# Shaping a minibinder against a DUF305 domain

A phenylalanine on one of the target's helices offers a broad aromatic surface, with a leucine and a methionine about a turn away. The target is a DUF305 domain-containing protein from Tessaracoccus, possibly a single domain of it, and the binder is a 69-residue miniprotein with four strands and a helix. All the structures and binding effects described here are predicted by computation, and none is measured.

Target sequence: MEEAHNPQDAFAFEFDDTGAVSAVHLADDWSTFVPLEEFGFALLMAYAEQHAEAAAGNVAGFDTMRPGIRYPTQLRDDVIDLSRDVSSLLKALGSWSPTQGDPVDVGDRHRHITIQSLGGMPNDIKINESWLRTADAVRIESDIVEAFRAMSDEAPKDEVLGQLAGLRERLADVVQRRNDHSRGQES

Starting binder: SILYRYSEEGVTMAVERTPDGETYRFEVFVILYALRISGEVDSLEEAKEIGELLADDHVSALKEARANQ

The predicted pose of the binder on its target:
Amino acid sequence: MEEAHNPQDAFAFEFDDTGAVSAVHLADDWSTFVPLEEFGFALLMAYAEQHAEAAAGNVAGFDTMRPGIRYPTQLRDDVIDLSRDVSSLLKALGSWSPTQGDPVDVGDRHRHITIQSLGGMPNDIKINESWLRTADAVRIESDIVEAFRAMSDEAPKDEVLGQLAGLRERLADVVQRRNDHSRGQES
Amino acid sequence: SILYRYSEEGVTMAVERTPDGETYRFEVFVILYALRISGEVDSLEEAKEIGELLADDHVSALKEARANQ
């Protein structure tokens, strides 16, 4: 019997206290369940998930859905409404965006891994597949960390980071109000 | 394995079959804001529909926010 693995499970990130990537552990058997052409997206998904989990320790979690007895209509509508509340808040902040410029490509010194950085966040990750076929885990881990550190050097300035923290607080308030409304639907 | 995926404007979306194989999970991340919206549903098509709807909403909002700069 074969145990199923999602490709993003191949990566374990460590973050420092600024939120920057400090280490990456690549699963010993990653090549058995991560196709080469999916490696970059799997890495991006692993970052997205683990970065969000690290941030949740400072902000209430936004994982607001689970299948329920009355799914799909009621739960689906609640998720859509929450998303629209979040989107409306993002639009209302229209005088601010950490992503004002075009994306910038960053990477390790040998360009084995290229991250398309948008405001200090990864938008896309491209991997040199010829290199990946023959690289050992230590080299892969080292190049990943180097690429993400190069991305962090493009991170927003302190003023933008302060605005981002404020936005995250307002988003958490929106999520809380929507969750409170859903529980109080008898009115 | 990942059944559907895309990324745009710092938003990622993926749909996966859960380990027990009975449900499907959609996950949408807005990476810059560390925002995660996820859920599990009984239907692959519904997971894809919801995931795409949520992702498209956030991509549109982020593009509008940039345009207002």

That phenylalanine is the target's Phe41. Each design makes changes to the parent sequence, the best binder up to that point, and is compared with it.

## The first strands and the central loop

The first design makes T12L in the binder's second strand, where threonine rests against the target's Leu44. Computed binding goes up, and this becomes the parent sequence. Leucine reaches the target's Phe41 and Met45 as well, so a longer, wholly nonpolar side chain probably covers this oily patch better.

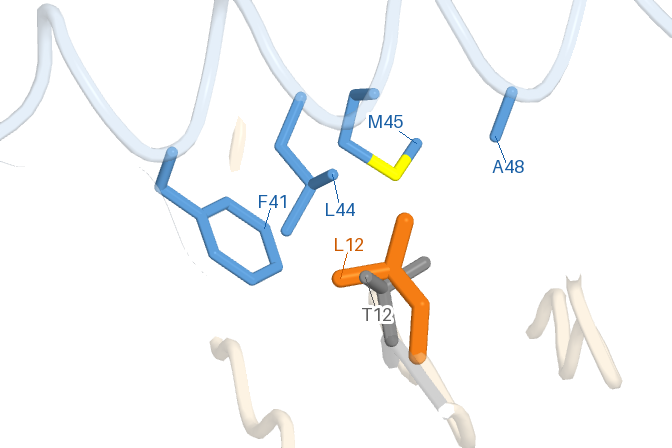
T12L beside the target's Phe41, Leu44, Met45 and Ala48, with the old side chain gray, the new one orange and target residues blue. Only one of the repeated predictions is pictured each time, with dashes for its possible hydrogen bonds; a bond that most other predictions lack is treated as absent in the text.

The second design pairs Y6L, in the first strand, with D57Q, in the helix. The tyrosine only grazes the target's Phe41, and the aspartate its Arg84 and Ser87. Computed binding goes down sharply, and both are discarded. The complex has no reliable predicted arrangement, and such faint original contacts do not explain the loss.

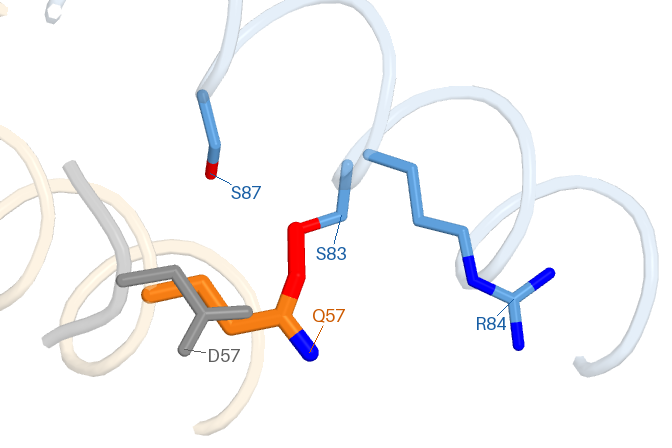
D57Q near the target's Ser83, Arg84 and Ser87.

Design 3 changes the same tyrosine with Y6R and adds Y33F in the central loop, where the binder's Tyr33 lies among the target's Leu90, Leu164, Leu167 and Leu171. Computed binding goes up, and both are kept. The new arginine forms a salt bridge with the target's Asp124, while the phenylalanine meets its Leu90, Leu93 and Leu164. Removing a hydroxyl plausibly suits these leucines, though either change could be responsible.

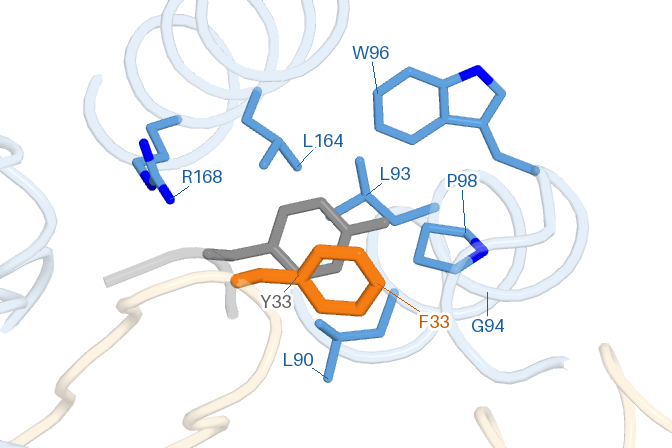
Y33F among the target's Leu90, Leu93, Trp96, Pro98, Leu164 and Arg168.

## The binder helix and the first turn

Design 4 combines E9L, in the first turn, with H58F, in the helix. The glutamate brushes the target's Leu118, and the histidine sits against its Val86 and Leu90. The pair enters the parent sequence, as computed binding goes up. The binder's Phe58 also covers the target's Ser83, and Leu9 makes a backbone hydrogen bond to the target's Asn123. A nonpolar ring seems well matched to valine and leucine, but the binder also shifts, losing the Arg6 salt bridge, so the cause is uncertain.

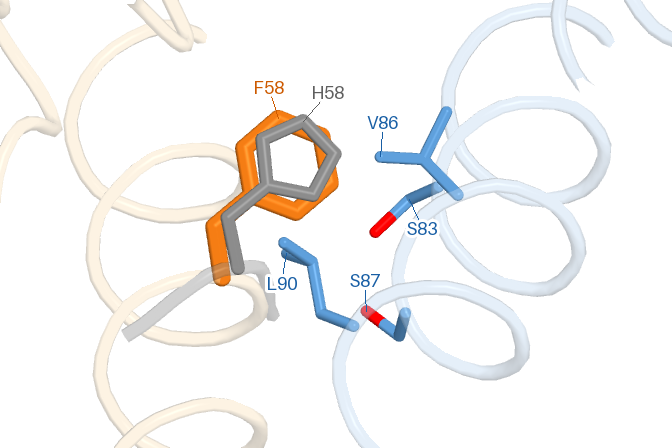
H58F against the target's Ser83, Val86, Ser87 and Leu90.

Next come E8Q and R66E. The binder's Glu8 is marginally in contact with the target's Asn123, while Arg66, late in the helix, hydrogen-bonds to the target backbone from Thr99 to Gly101. Computed binding goes down, and neither is retained. Glutamine remains peripheral, and the new glutamate loses the hydrogen bonds. That loss is the likelier cause, since a carboxylate cannot donate to backbone carbonyls as arginine does.

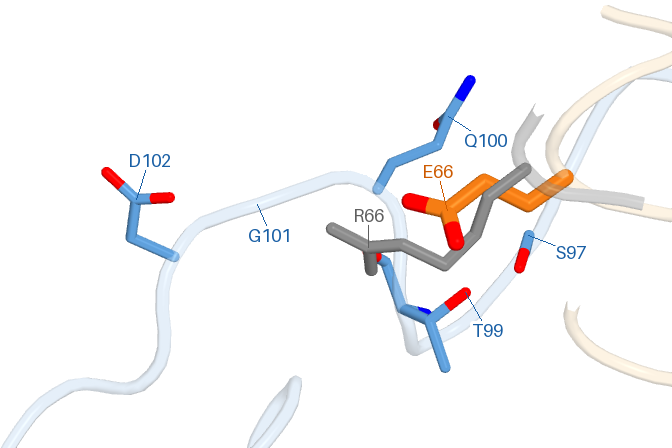
R66E beside the target's Ser97, Thr99, Gln100, Gly101 and Asp102.

In design 6, E16M replaces a second-strand glutamate bonded to the target's Gln8, and A61Q a helix alanine against its Ser87, Leu90 and Lys91. Computed binding holds about level, so the parent sequence stays. Methionine loses the hydrogen bond, and glutamine keeps the serine and leucine contacts. Both positions appear tolerant, unless the effects cancel.

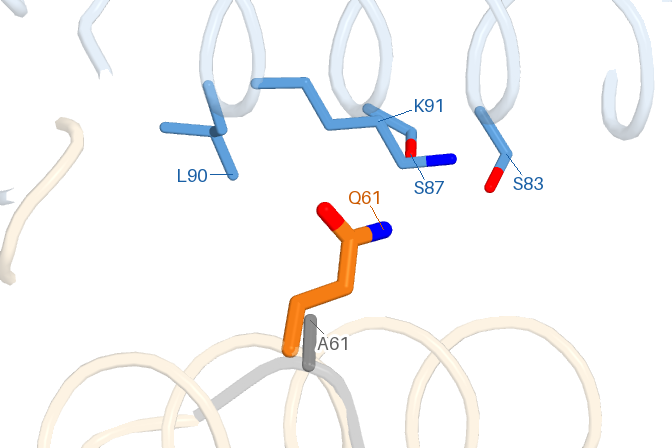
A61Q near the target's Ser83, Ser87, Leu90 and Lys91.

L9D alone alters the turn residue whose backbone binds the target's Asn123. Computed binding goes down, and leucine is retained. Aspartate preserves the bond, so the local contacts offer little explanation. Glutamate was also replaced here in a design that improved, which suggests that negative charge is unwelcome.

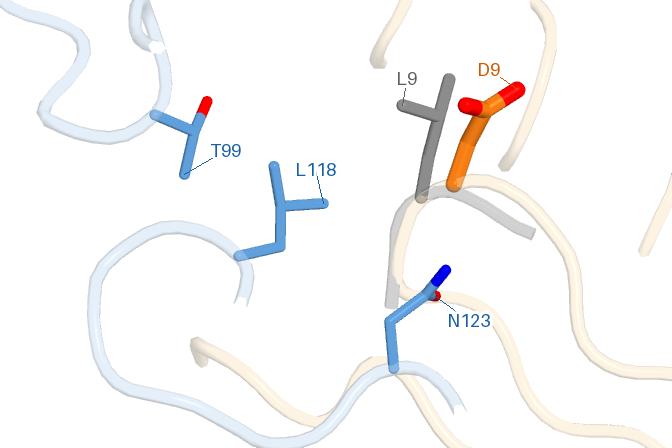
L9D near the target's Thr99, Leu118 and Asn123.

## The face and edge of the sheet

Design 8 revisits the turn with L9H and adds R36H and L54T. The binder's Arg36, in the fourth strand, pairs with the target's Glu49 and bonds backbone to backbone with its Phe62; Leu54, in the helix, lies on the target's Val79 and Ser83. Computed binding goes down, and all are dropped. The turn keeps its bond, but His36 and Thr54 hardly reach the target. Shorter side chains may leave gaps, although their separate effects are unknown.

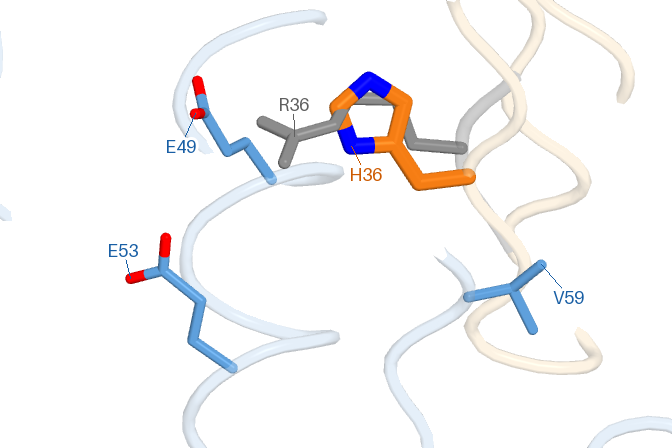
R36H near the target's Glu49, Glu53 and Val59.

Design 9 makes L12I, F29T and E40F across the sheet. The original residues touch, respectively, the target's Leu44, its Ala48 and Glu49, and its Met65. With computed binding going down, the parent sequence stands. Isoleucine meets the target's Phe41 and Leu44, threonine keeps only Ala48, and the new phenylalanine skims Met65. Thinner packing could be responsible, but no single change can be blamed.

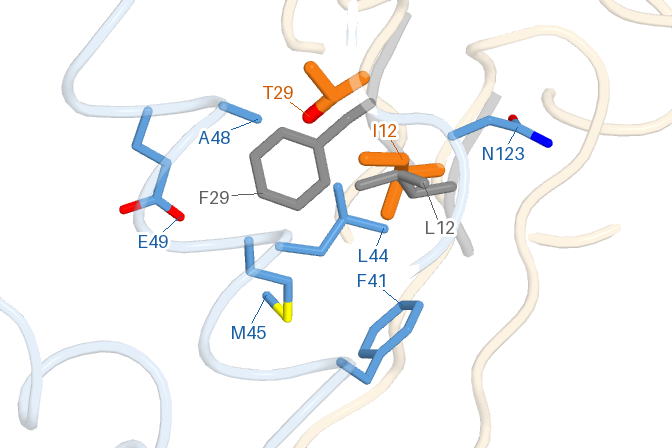
L12I and F29T facing the target's Phe41, Leu44, Met45, Ala48 and Glu49.

Design 10 carries I2Y, E16D and R36Y. The binder's Ile2, near the amino terminus, touches the target's Pro7, Glu38 and Phe41, while Glu16 and Arg36 engage its Gln8 and Glu49. Computed binding is essentially unchanged, and the design is set aside. Tyr2 adds the target's Ala42 and takes over the hydrogen bond to Gln8, perhaps offsetting the loss of the glutamate's bond and the arginine's salt bridge.

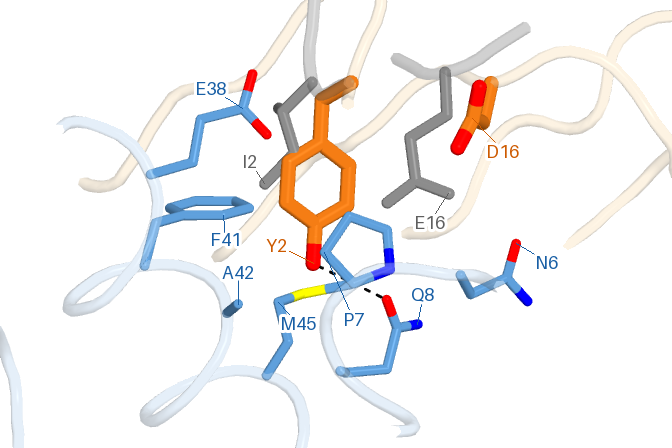
I2Y and E16D near the target's Asn6, Pro7, Gln8, Glu38, Phe41 and Ala42.

R6W and E8N then replace first-strand residues at the fringes of the target's Phe41 and Asn123, respectively. Computed binding goes down, so neither goes forward. Both replacements remain just as peripheral, and their contacts do not account for the decline.

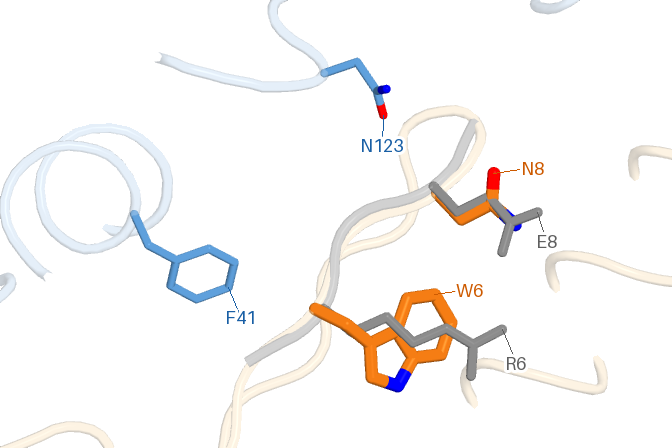
E8N and R6W near the target's Phe41 and Asn123.

Design 12 joins F29D, at the third-strand ring lying on the target's Ala48 and Glu49, with S38A, at a fourth-strand serine whose backbone bonds to the target's Phe62 and Thr64. Computed binding scarcely moves, and the parent sequence is kept. Aspartate touches only the target's Ala48, and alanine loses the backbone bonds. Apparently neither the ring nor those bonds is indispensable.

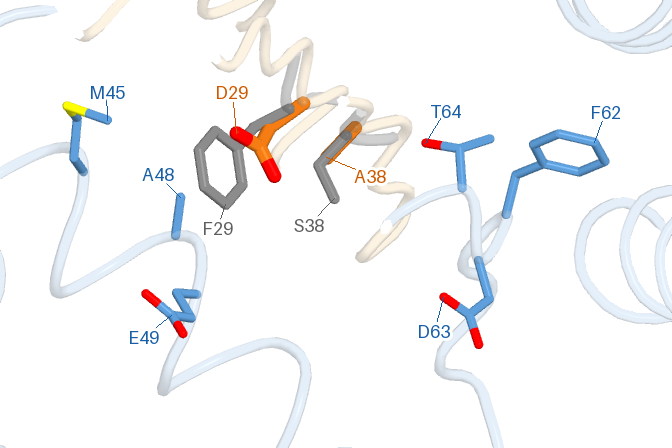
S38A and F29D near the target's Met45, Ala48, Glu49, Phe62, Asp63 and Thr64.

## The rim and the hydrophobic patches

Design 13 introduces R5Q, E27D and Q69N. In the first strand, Arg5 touches the target's Phe41 and bonds to its Glu37 backbone. In the third, Glu27 bonds to the target's Gln8 but lies near its like-charged Glu49, and the terminal Gln69 bonds to the target's Ser95 backbone. Computed binding goes up, giving a new parent sequence. Gln5 stays on the target's Phe41, Asp27 rests on its Met45, and Asn69 bonds to its Leu93 backbone while touching Gly94, Ser95 and Gln100. Less repulsion from the target's Glu49 and a snugger terminus may both contribute.

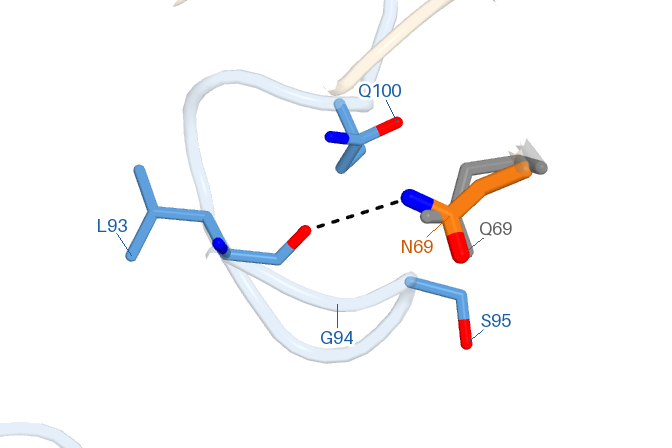
Q69N beside the target's Leu93, Gly94, Ser95 and Gln100.

L12E by itself replaces the second-strand leucine on the target's Leu44. Computed binding goes down steeply, and the change is rejected. Glutamate still touches that leucine, while the binder's Ser7 loses its bond to the target's Asn123. Burying a charge against a nonpolar patch is probably costly, consistent with leucine's advantage over threonine here.

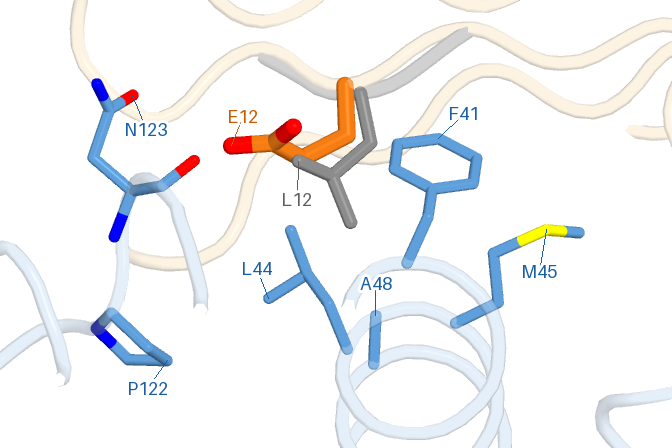
L12E among the target's Phe41, Leu44, Met45, Ala48, Pro122 and Asn123.

Design 15 couples A14V with L32M. The second-strand alanine faces the target's Phe41 and Met45, and the central-loop leucine nestles among its Leu93, Pro98, Met121 and Leu164. Computed binding goes down by a wide margin, and both are abandoned. Valine keeps alanine's partners, but methionine loses the target's Leu93 and Met121. Valine may crowd its site, or methionine may fill the pocket less well than branched leucine.

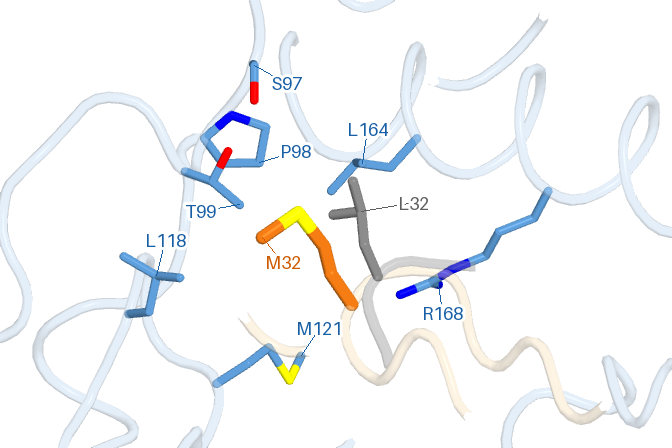
L32M among the target's Pro98, Leu118, Met121, Leu164 and Arg168.

Design 16 makes P19V, R36Y and V41I. The binder's loop proline lies loosely by the target's Ala4 and Asn6, Arg36 pairs with the target's Glu49, and Val41, in the fourth strand, has no lasting partner. Computed binding goes down, leaving the parent sequence in place. Val19 touches the target's Ala4, Ile41 gains nothing, and Tyr36 meets the target's Glu49 without a salt bridge. That loss may matter, but R36Y also appeared in a neutral design, so the cause is unresolved.

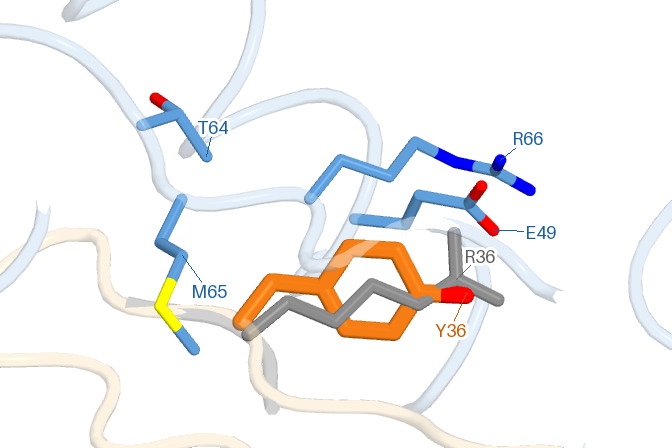
R36Y near the target's Glu49, Thr64, Met65 and Arg66.

Design 17 combines R25K, I31N and E49K. In the central loop, Ile31 contacts the target's Ala48, Met121 and Pro122. Arg25, in the third strand, only approaches the target's Asn6 and Gln8, as the binder's helical Glu49 does the target's Arg76. Computed binding goes down, and none is adopted. Lys25 remains marginal, Asn31 trades some packing for a bond to the target's Pro122 backbone, and Lys49 brings positive charge near its Arg76. Lost nonpolar contact and repulsion are both plausible causes.

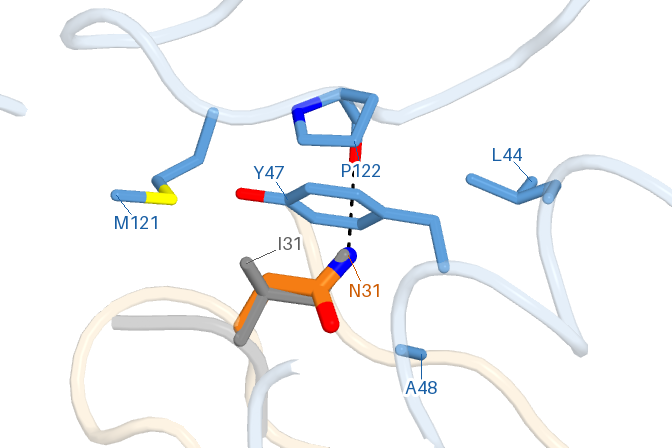
I31N beside the target's Leu44, Tyr47, Ala48, Met121 and Pro122.

## The interface as a whole

Design 13 is the best overall, carrying R5Q, Y6R, E9L, T12L, E27D, Y33F, H58F and Q69N. Its computed binding is far above that of the starting binder, and its interface is predicted with confidence.

Final binder: SILYQRSELGVLMAVERTPDGETYRFDVFVILFALRISGEVDSLEEAKEIGELLADDFVSALKEARANN

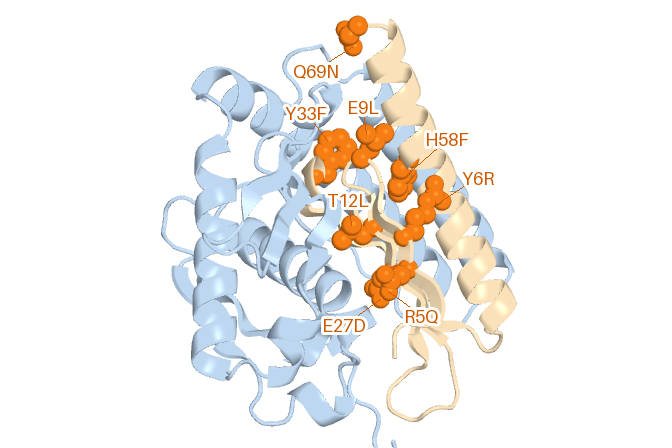
The final complex, with the target pale blue, the binder pale orange and the side chains that differ from the start as orange spheres.

The predictions favor nonpolar side chains over the target's Phe41, Leu44 and Met45. Leucine at binder position 12 has the clearest support, with small alanine beside it at 14. Leucine at 9 is also preferred to aspartate.

On evidence from combined changes, they also favor Ile31, Leu32 and Phe33 in the binder's central loop, against the target's Met121, Pro98 and clustered leucines. In the binder helix, Leu54 and Phe58 cover the target's Val79, Val86 and Leu90. Polar residues suit the rim, where the binder's Arg66 and Asn69 hydrogen-bond to target backbone, while binder positions 16, 29, 38 and 61 appear more forgiving.

The predictions argue most firmly against negative charge at binder position 12, and also at 9. More tentatively, they discourage an acid at 66, a polar residue at 31, a positive charge facing the target's Arg76, and reshaping the side chains at 14 and 32 together.